Client: An exposed phenylalanine on one of the target's helices stands out at this site. What surrounds it?

The target is a phosphoribosyltransferase from Chloroflexota: MGLGEALAIPFAHFVRSLAWPVEAVIPIPLSPKRYQERGYNQVALVAYPLALHLQLPYLSQALRRVRETRSQVGLSAQDRRQNVRDAFEARSEWVRGKSVLLVDDVATTGATLSSASEALLSAGAARVYAVTLARSHHFSGGTYDA

The starting minibinder is: MKYRYVAVSIEEAFAGNDLEEVLEAIEESGLPLYPLIYNAKDDEPYSEEEIEELKEKFREAFKNL

Folding the sequences together gives this model.
């Protein structure tokens, strides 16, 4: 069982205990550049097993990153919001009227997470819940003996 | 006081009304695992009592990890 699968069980327990009326799980997408560099979306290592344990649809294509954003280094909070505004697009046929769980496995700026949530709401999602899990040195887990 | 954003661990909770400030507090803490609870609607923000309940639910869910 991989580390992402091992975390998904207690995470599903936690989400269920919140009694949120979640109807689908949506991973935050990587930019096309990041996906090309890695060959996979590392968020899926947590989000997909989580969806399985919650017995919910995993809608990996419901949210897309449609714009590259500039580095956020040196930007104010207001400028960060402008930098990522409209960076995401959601497909309304998959999210309209649903309460959805947006998942990210790495610390993301609040502006990025808010922009993705706004895209889902603009497409007609009834409510967006978001969770993040694992800091990179713990989630990547590849250096257990470091 | 009520908070829109909450992140919990086994030992602590971080709460605030600015998501970036909560995320920065998490990074500065050095603690290993945080489910960040984010609600894009602000119609029921979290009270301190509800945050304590979230901590207990997190502890129960992750007790065997």
């Amino acid at each position: 069982m991989g580390l992402g699968e091992a975390l998904a069980i207690p995470f599903a327990h936690f989400v269920r205990s919140l009694a949120w009326p979640v109807e689908a799980v949506i991973p935050i997408p990587l930019s096309p550049k990041r996906y090309q560099e890695r060959g996979y979306n590392q968020v899926a290592l947590v989000a997909y097993p989580l969806a399985l344990h919650l017995q919910l649809p995993y809608l990996s294509q419901a949210l897309r990153r449609v714009r590259e954003t500039r580095s956020q280094v040196g930007l104010s909070a207001q400028d960060r919001r402008q930098n990522v505004r409209d960076a995401f697009e959601a497909r309304s046929e998959w999210v309209r009227g649903k309460s959805v769980l947006l998942v990210d496995d790495v610390a993301t700026t609040g502006a990025t997470l808010s922009s993705a949530s706004e895209a889902l709401l603009s497409a007609g999602a009834a409510r967006v819940y978001a969770v993040t899990l694992a800091r990179s040195h713990h989630f990547s887990g590849g250096t257990y003996d470091a | 006081m009520k908070y829109r954003y909450v992140a919990v661990s086994i030992e602590e909770a971080f709460a605030g009304n600015d998501l970036e400030e909560v995320l920065e507090a998490i990074e500065e803490s050095g603690l290993p695992l945080y489910p960040l609870i984010y609600n894009a609607k602000d119609d029921e923000p979290y009270s301190e009592e509800e945050i304590e309940e979230l901590k207990e639910k997190f502890r129960e869910a992750f007790k065997n990890l």

Consultant: That is target F14, surrounded by binder P35, I37, K57, F58 and A61. The binder's third strand runs beside a target strand, while its first helix meets target T109 and G110. All structures and outcomes here are computed predictions about the interface, not measurements.

Client: What does Y38F+A40T+I26V do to the binder?

Consultant: It scores above the start and becomes the parent sequence. Binder E20 gains a hydrogen bond to the target's G110 backbone, yet all three mutated positions lose contact, so the contacts explain little.

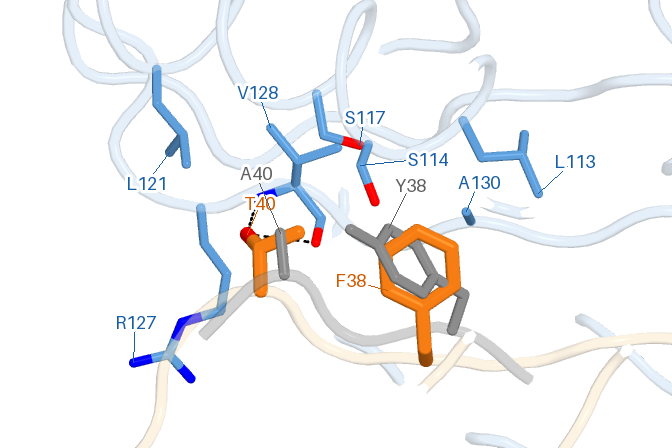
Y38F+A40T near target S117, V128 and A130, with old side chains gray, new ones orange and target residues blue. Here and below, any dashes link polar atoms that lie close in one sampled model; the text counts only contacts that most of the models share.

Client: And F38K+F58Y on that parent?

Consultant: It is expected to hurt, and the binder cannot be placed reliably. Binder F38 grazes target A130 and binder F58 rests on target F14; added charge or polarity may suit these nonpolar spots poorly.

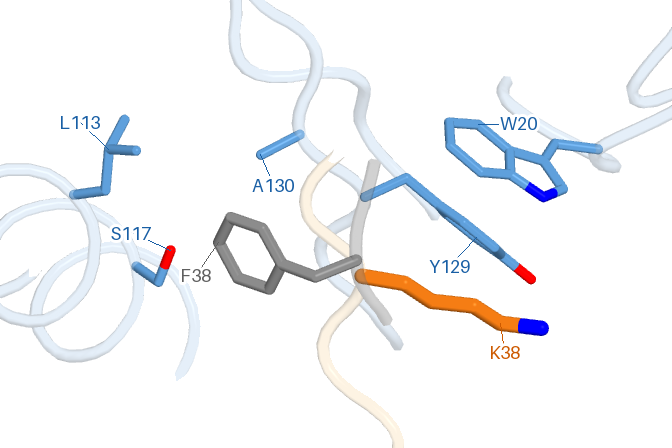
F38K, overlaid on the parent's pose, near target L113 and A130.

Client: What about K41E+E44I+F58N?

Consultant: This variant scores far below the parent, with no dependable binding position. It removes both the acid paired with target R127 and a ring against target F14, and either loss could matter.

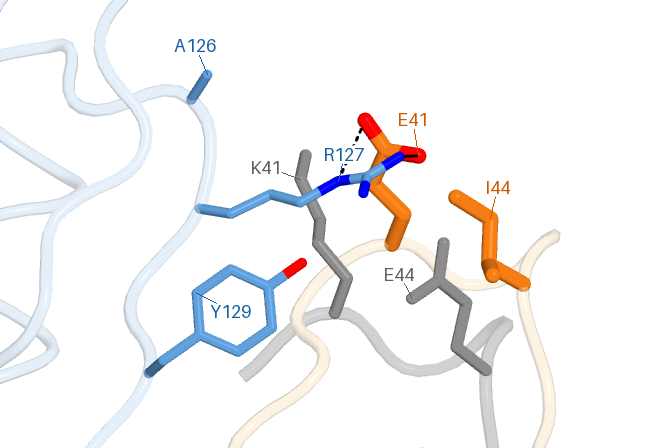
K41E+E44I near target A126, R127 and Y129.

Client: How does I37F+F38V fare?

Consultant: The modelled interaction gets weaker, and the pose is uncertain. Binder I37 touches target F14 in the parent. Both strand positions stay hydrophobic, which suggests that shape matters too.

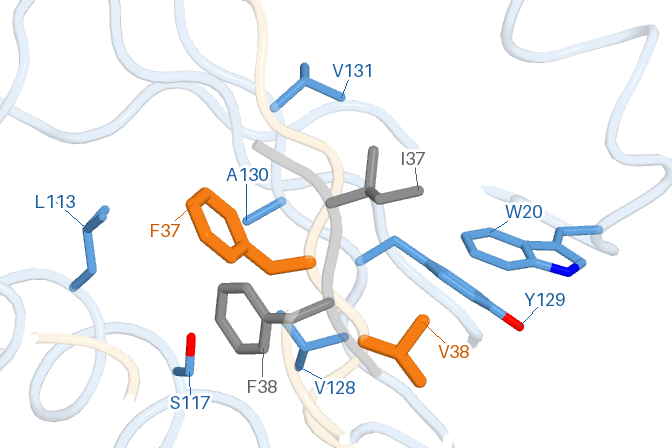
I37F+F38V near target W20, A130 and V131.

Client: And P35R alone?

Consultant: It is predicted to be very damaging, leaving no reliable placement. The strand proline only brushes target L133, but a long, charged arginine probably fits badly in such hydrophobic surroundings.

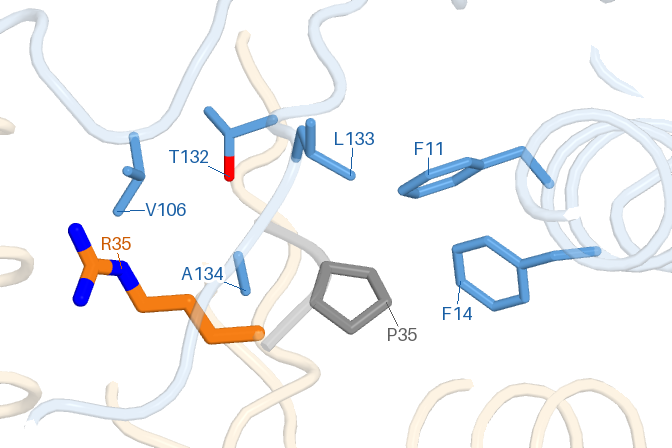
P35R near target F11, F14 and L133.

Client: What happens with G30R+F38A?

Consultant: It is expected to hurt badly, and no convincing complex emerges. Binder G30, in a loop, has no lasting target contact. Losing its flexibility or the ring beside target A130 could be responsible.

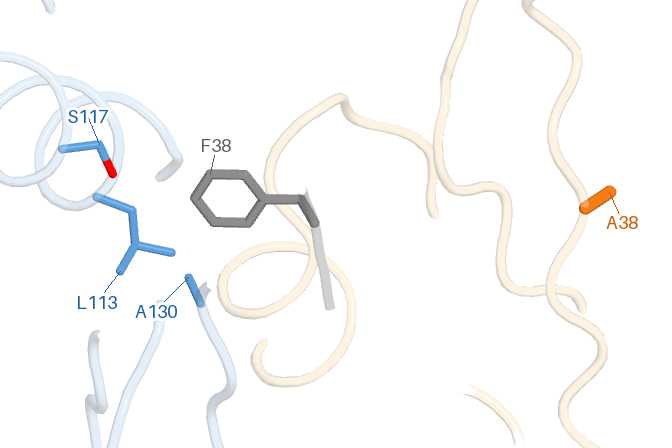
F38A, overlaid on the parent's pose, near target L113, S117 and A130.

Client: Does S47T change anything?

Consultant: It scores about level with the parent, which stays. Neither side chain engages the target from this loop. Elsewhere, binder L36 gains contact with target T132, while binder E20 loses its hydrogen bond to target G110.

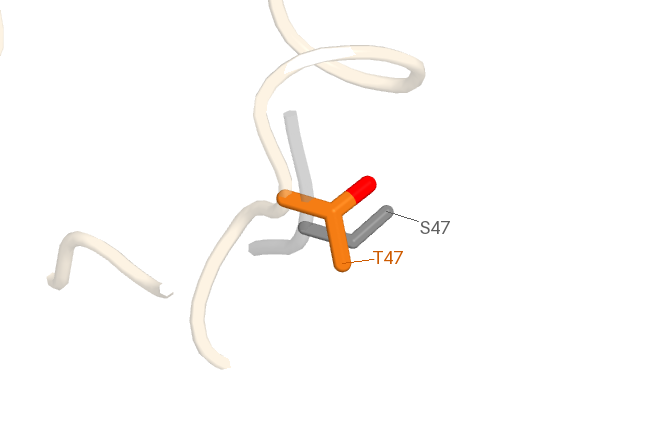
S47T, with no target residue close enough to draw.

Client: And Y34F, on the strand?

Consultant: It is predicted to be tolerated, without benefit, and is not kept. Binder F34 gains a backbone hydrogen bond with target A134, perhaps offset by binder E20 losing contacts at target G110 and A111.

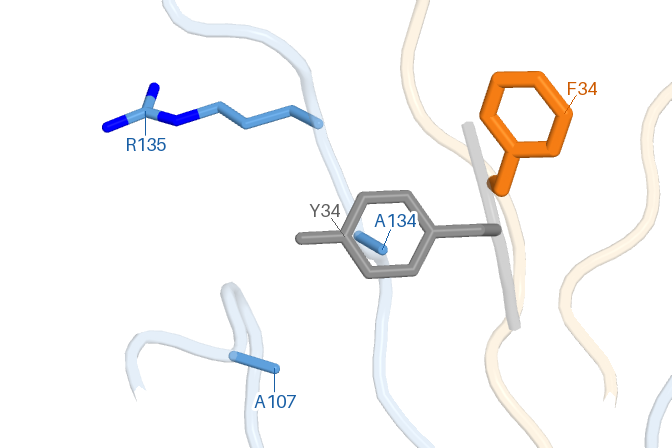
Y34F near target A107, A134 and R135.

Client: What of P35E+F38L+T40A?

Consultant: It scores below the parent and has no trustworthy pose. The original residues lightly touch target L133, A130 and V128, respectively. Burying an acid may be costly, but no mutation is isolated.

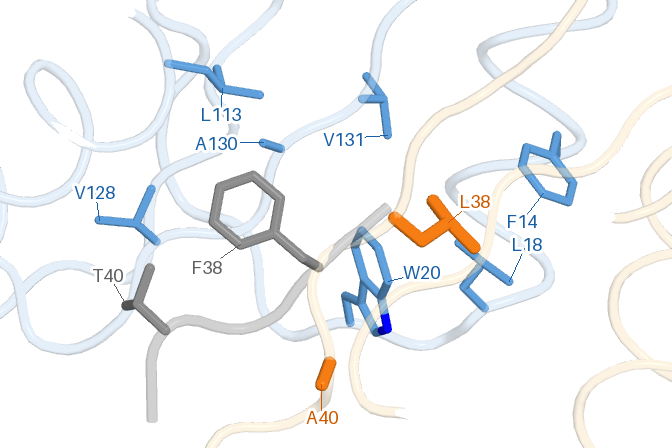
F38L+T40A near target L113, V128 and A130.

Client: How about G30Y+P32K?

Consultant: The pair is expected to hurt, and the binder's placement becomes unclear. Neither original loop residue steadily touches the target, so contacts offer no explanation; glycine and proline may shape the loop.

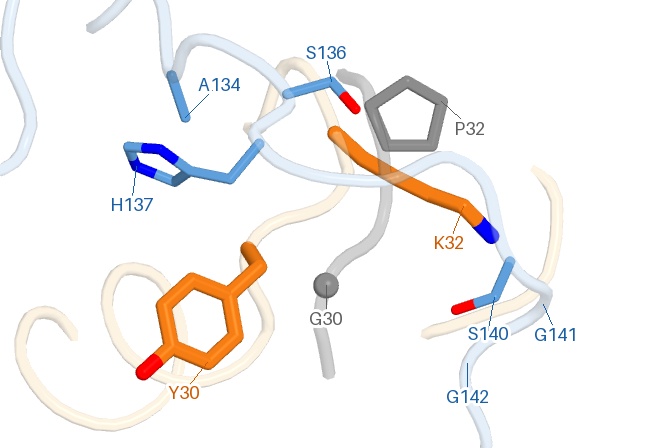
G30Y+P32K near target S136 and H137.

Client: And P35A?

Consultant: The modelled interaction gets much stronger, making this the parent sequence. Where proline grazes target L133, alanine nestles against target F14. Binder L33 and T40 gain contacts with target L7 and S117, and binder Y34 forms a backbone hydrogen bond with target A134. Replacing the rigid proline with a small residue probably lets the strands pair better.

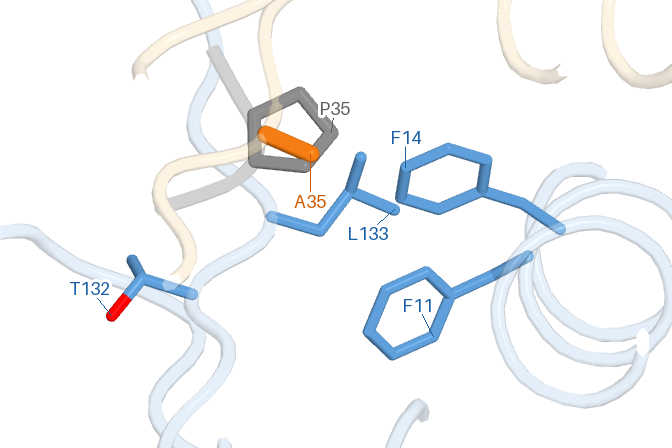
P35A near target F11, F14 and L133.

Client: From there, what does F38I+F58S do?

Consultant: It is predicted to be highly damaging. In this parent, binder F38 lies against target L113 and A130, sharing a backbone hydrogen bond with the latter. Isoleucine merely skims target W20 and A130, and serine hardly reaches target F14. Either missing ring could account for it.

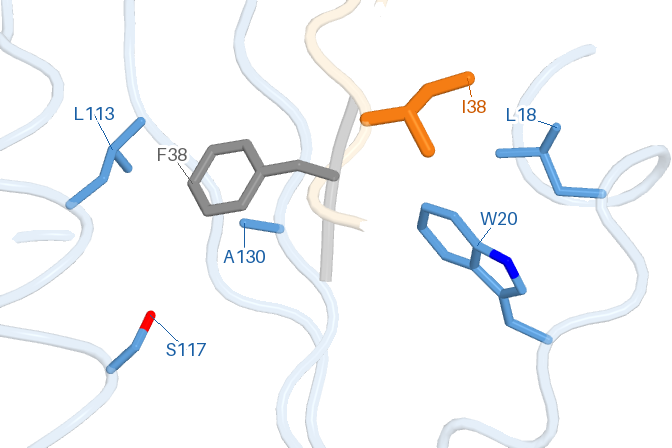
F38I near target W20, L113 and A130.

Client: What about L19M+L33Y+F58I?

Consultant: That variant scores far below the parent. Binder positions 19 and 58 keep their partners, while 33 leaves target L7 and L133 for R135. Losing that hydrophobic contact is one plausible cause among the three changes.

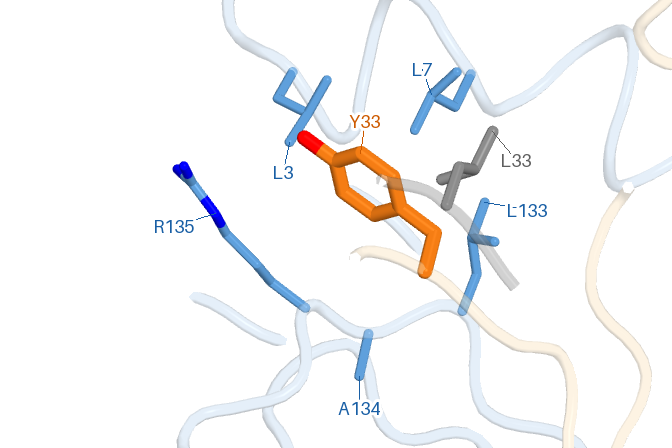
L33Y near target L7, L133 and R135.

Client: And P32G+L33T+F58L?

Consultant: The modelled interaction gets much weaker. Glycine keeps the backbone bond to target S136 and leucine still meets target F14, but threonine makes only glancing contacts around target L7 and L133. Binder E20 also loses its hydrogen bonds to target G110 and A111, so the blame may be shared.

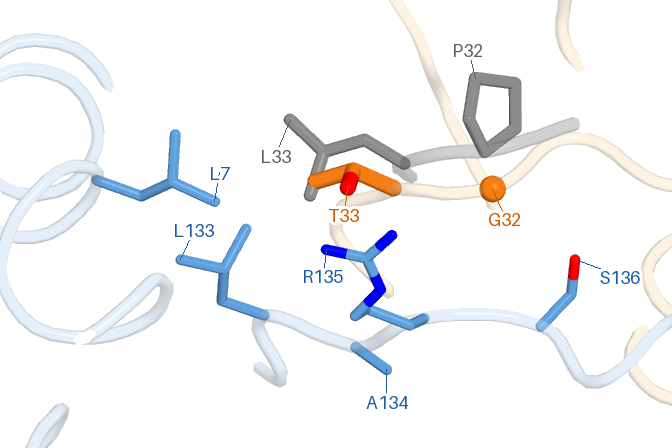
P32G+L33T near target L7, L133 and S136.

Client: How does A35V+A61V compare?

Consultant: It scores below the parent. The valines add contacts with target F11 and P10, respectively, yet binder I37 loses target F14. Extra bulk may crowd the residues around that ring.

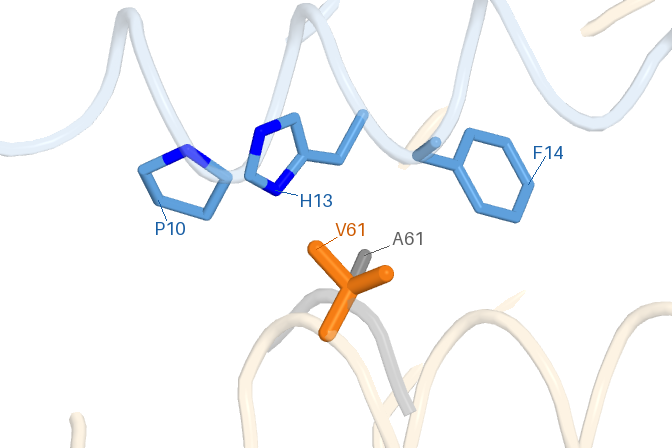
A61V near target P10, H13 and F14.

Client: What about E27H+A35Y+N39I?

Consultant: It is expected to hurt severely, with no credible pose. In the parent, these positions graze target H138 and touch target F14 and Y129, respectively. Tyrosine may be too large for the alanine's space, though its effect is not separated.

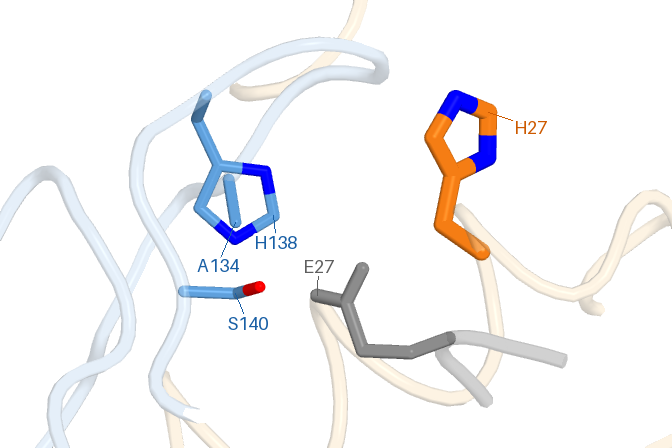
E27H, overlaid on the parent's pose, near target H138 and S140.

Client: And T40A+S47T?

Consultant: The pair is predicted to be advantageous and is carried forward. Alanine keeps the backbone pairing with target V128 but gives up threonine's additional hydrogen bond and its contact with target S117. Binder E27 gains target S136 and H137, and the backbone bond to S136 passes from binder P32 to L31. Binder T47 makes no steady contact and is neutral alone in an earlier parent, which points tentatively to T40A.

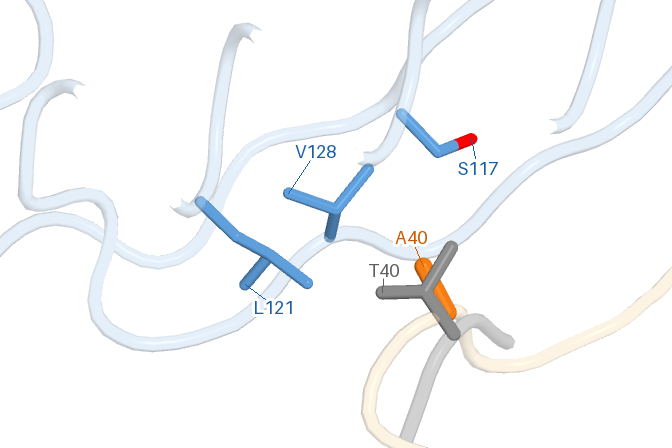
T40A near target S117, L121 and V128.

Client: Which design comes out best overall?

Consultant: The one carrying I26V+P35A+Y38F+S47T, with position 40 back to alanine. It scores far above the start, and its interface is predicted with confidence.

Its sequence is: MKYRYVAVSIEEAFAGNDLEEVLEAVEESGLPLYALIFNAKDDEPYTEEEIEELKEKFREAFKNL

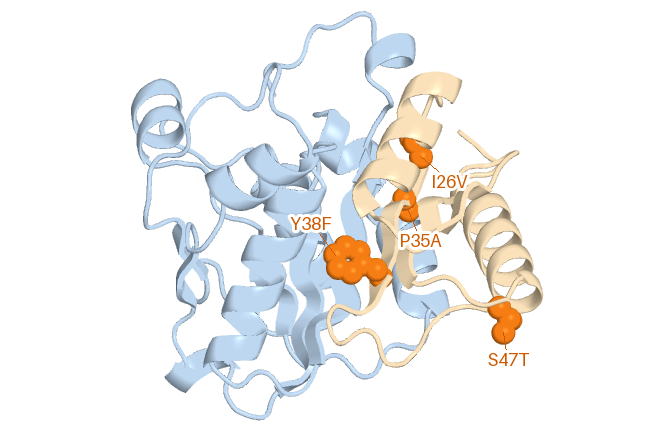
The final complex, with the target pale blue, the binder pale orange and I26V+P35A+Y38F+S47T as orange spheres.

Client: So what does this target want from a binder?

Consultant: The predictions favor a binder segment whose backbone, at positions 34, 36, 38 and 40, pairs with target A134, T132, A130 and V128. Beside it, they favor a hydrophobic cluster around target F14, including binder A35, I37, F58, A61 and F62. Small alanine at 35 has the clearest support. Phenylalanines at 38 and 58, and leucine at 33 against target L7 and L133, also appear preferred, though that evidence comes from combined mutations. At the edges of the final model, binder acids E20 and D43 pair with target R80 and R127.

The predictions argue against proline, charge or bulk at binder position 35 and, less certainly, against crowding target F14, giving up the rings at binder 38 and 58, or replacing the binder's loop residues G30 and P32.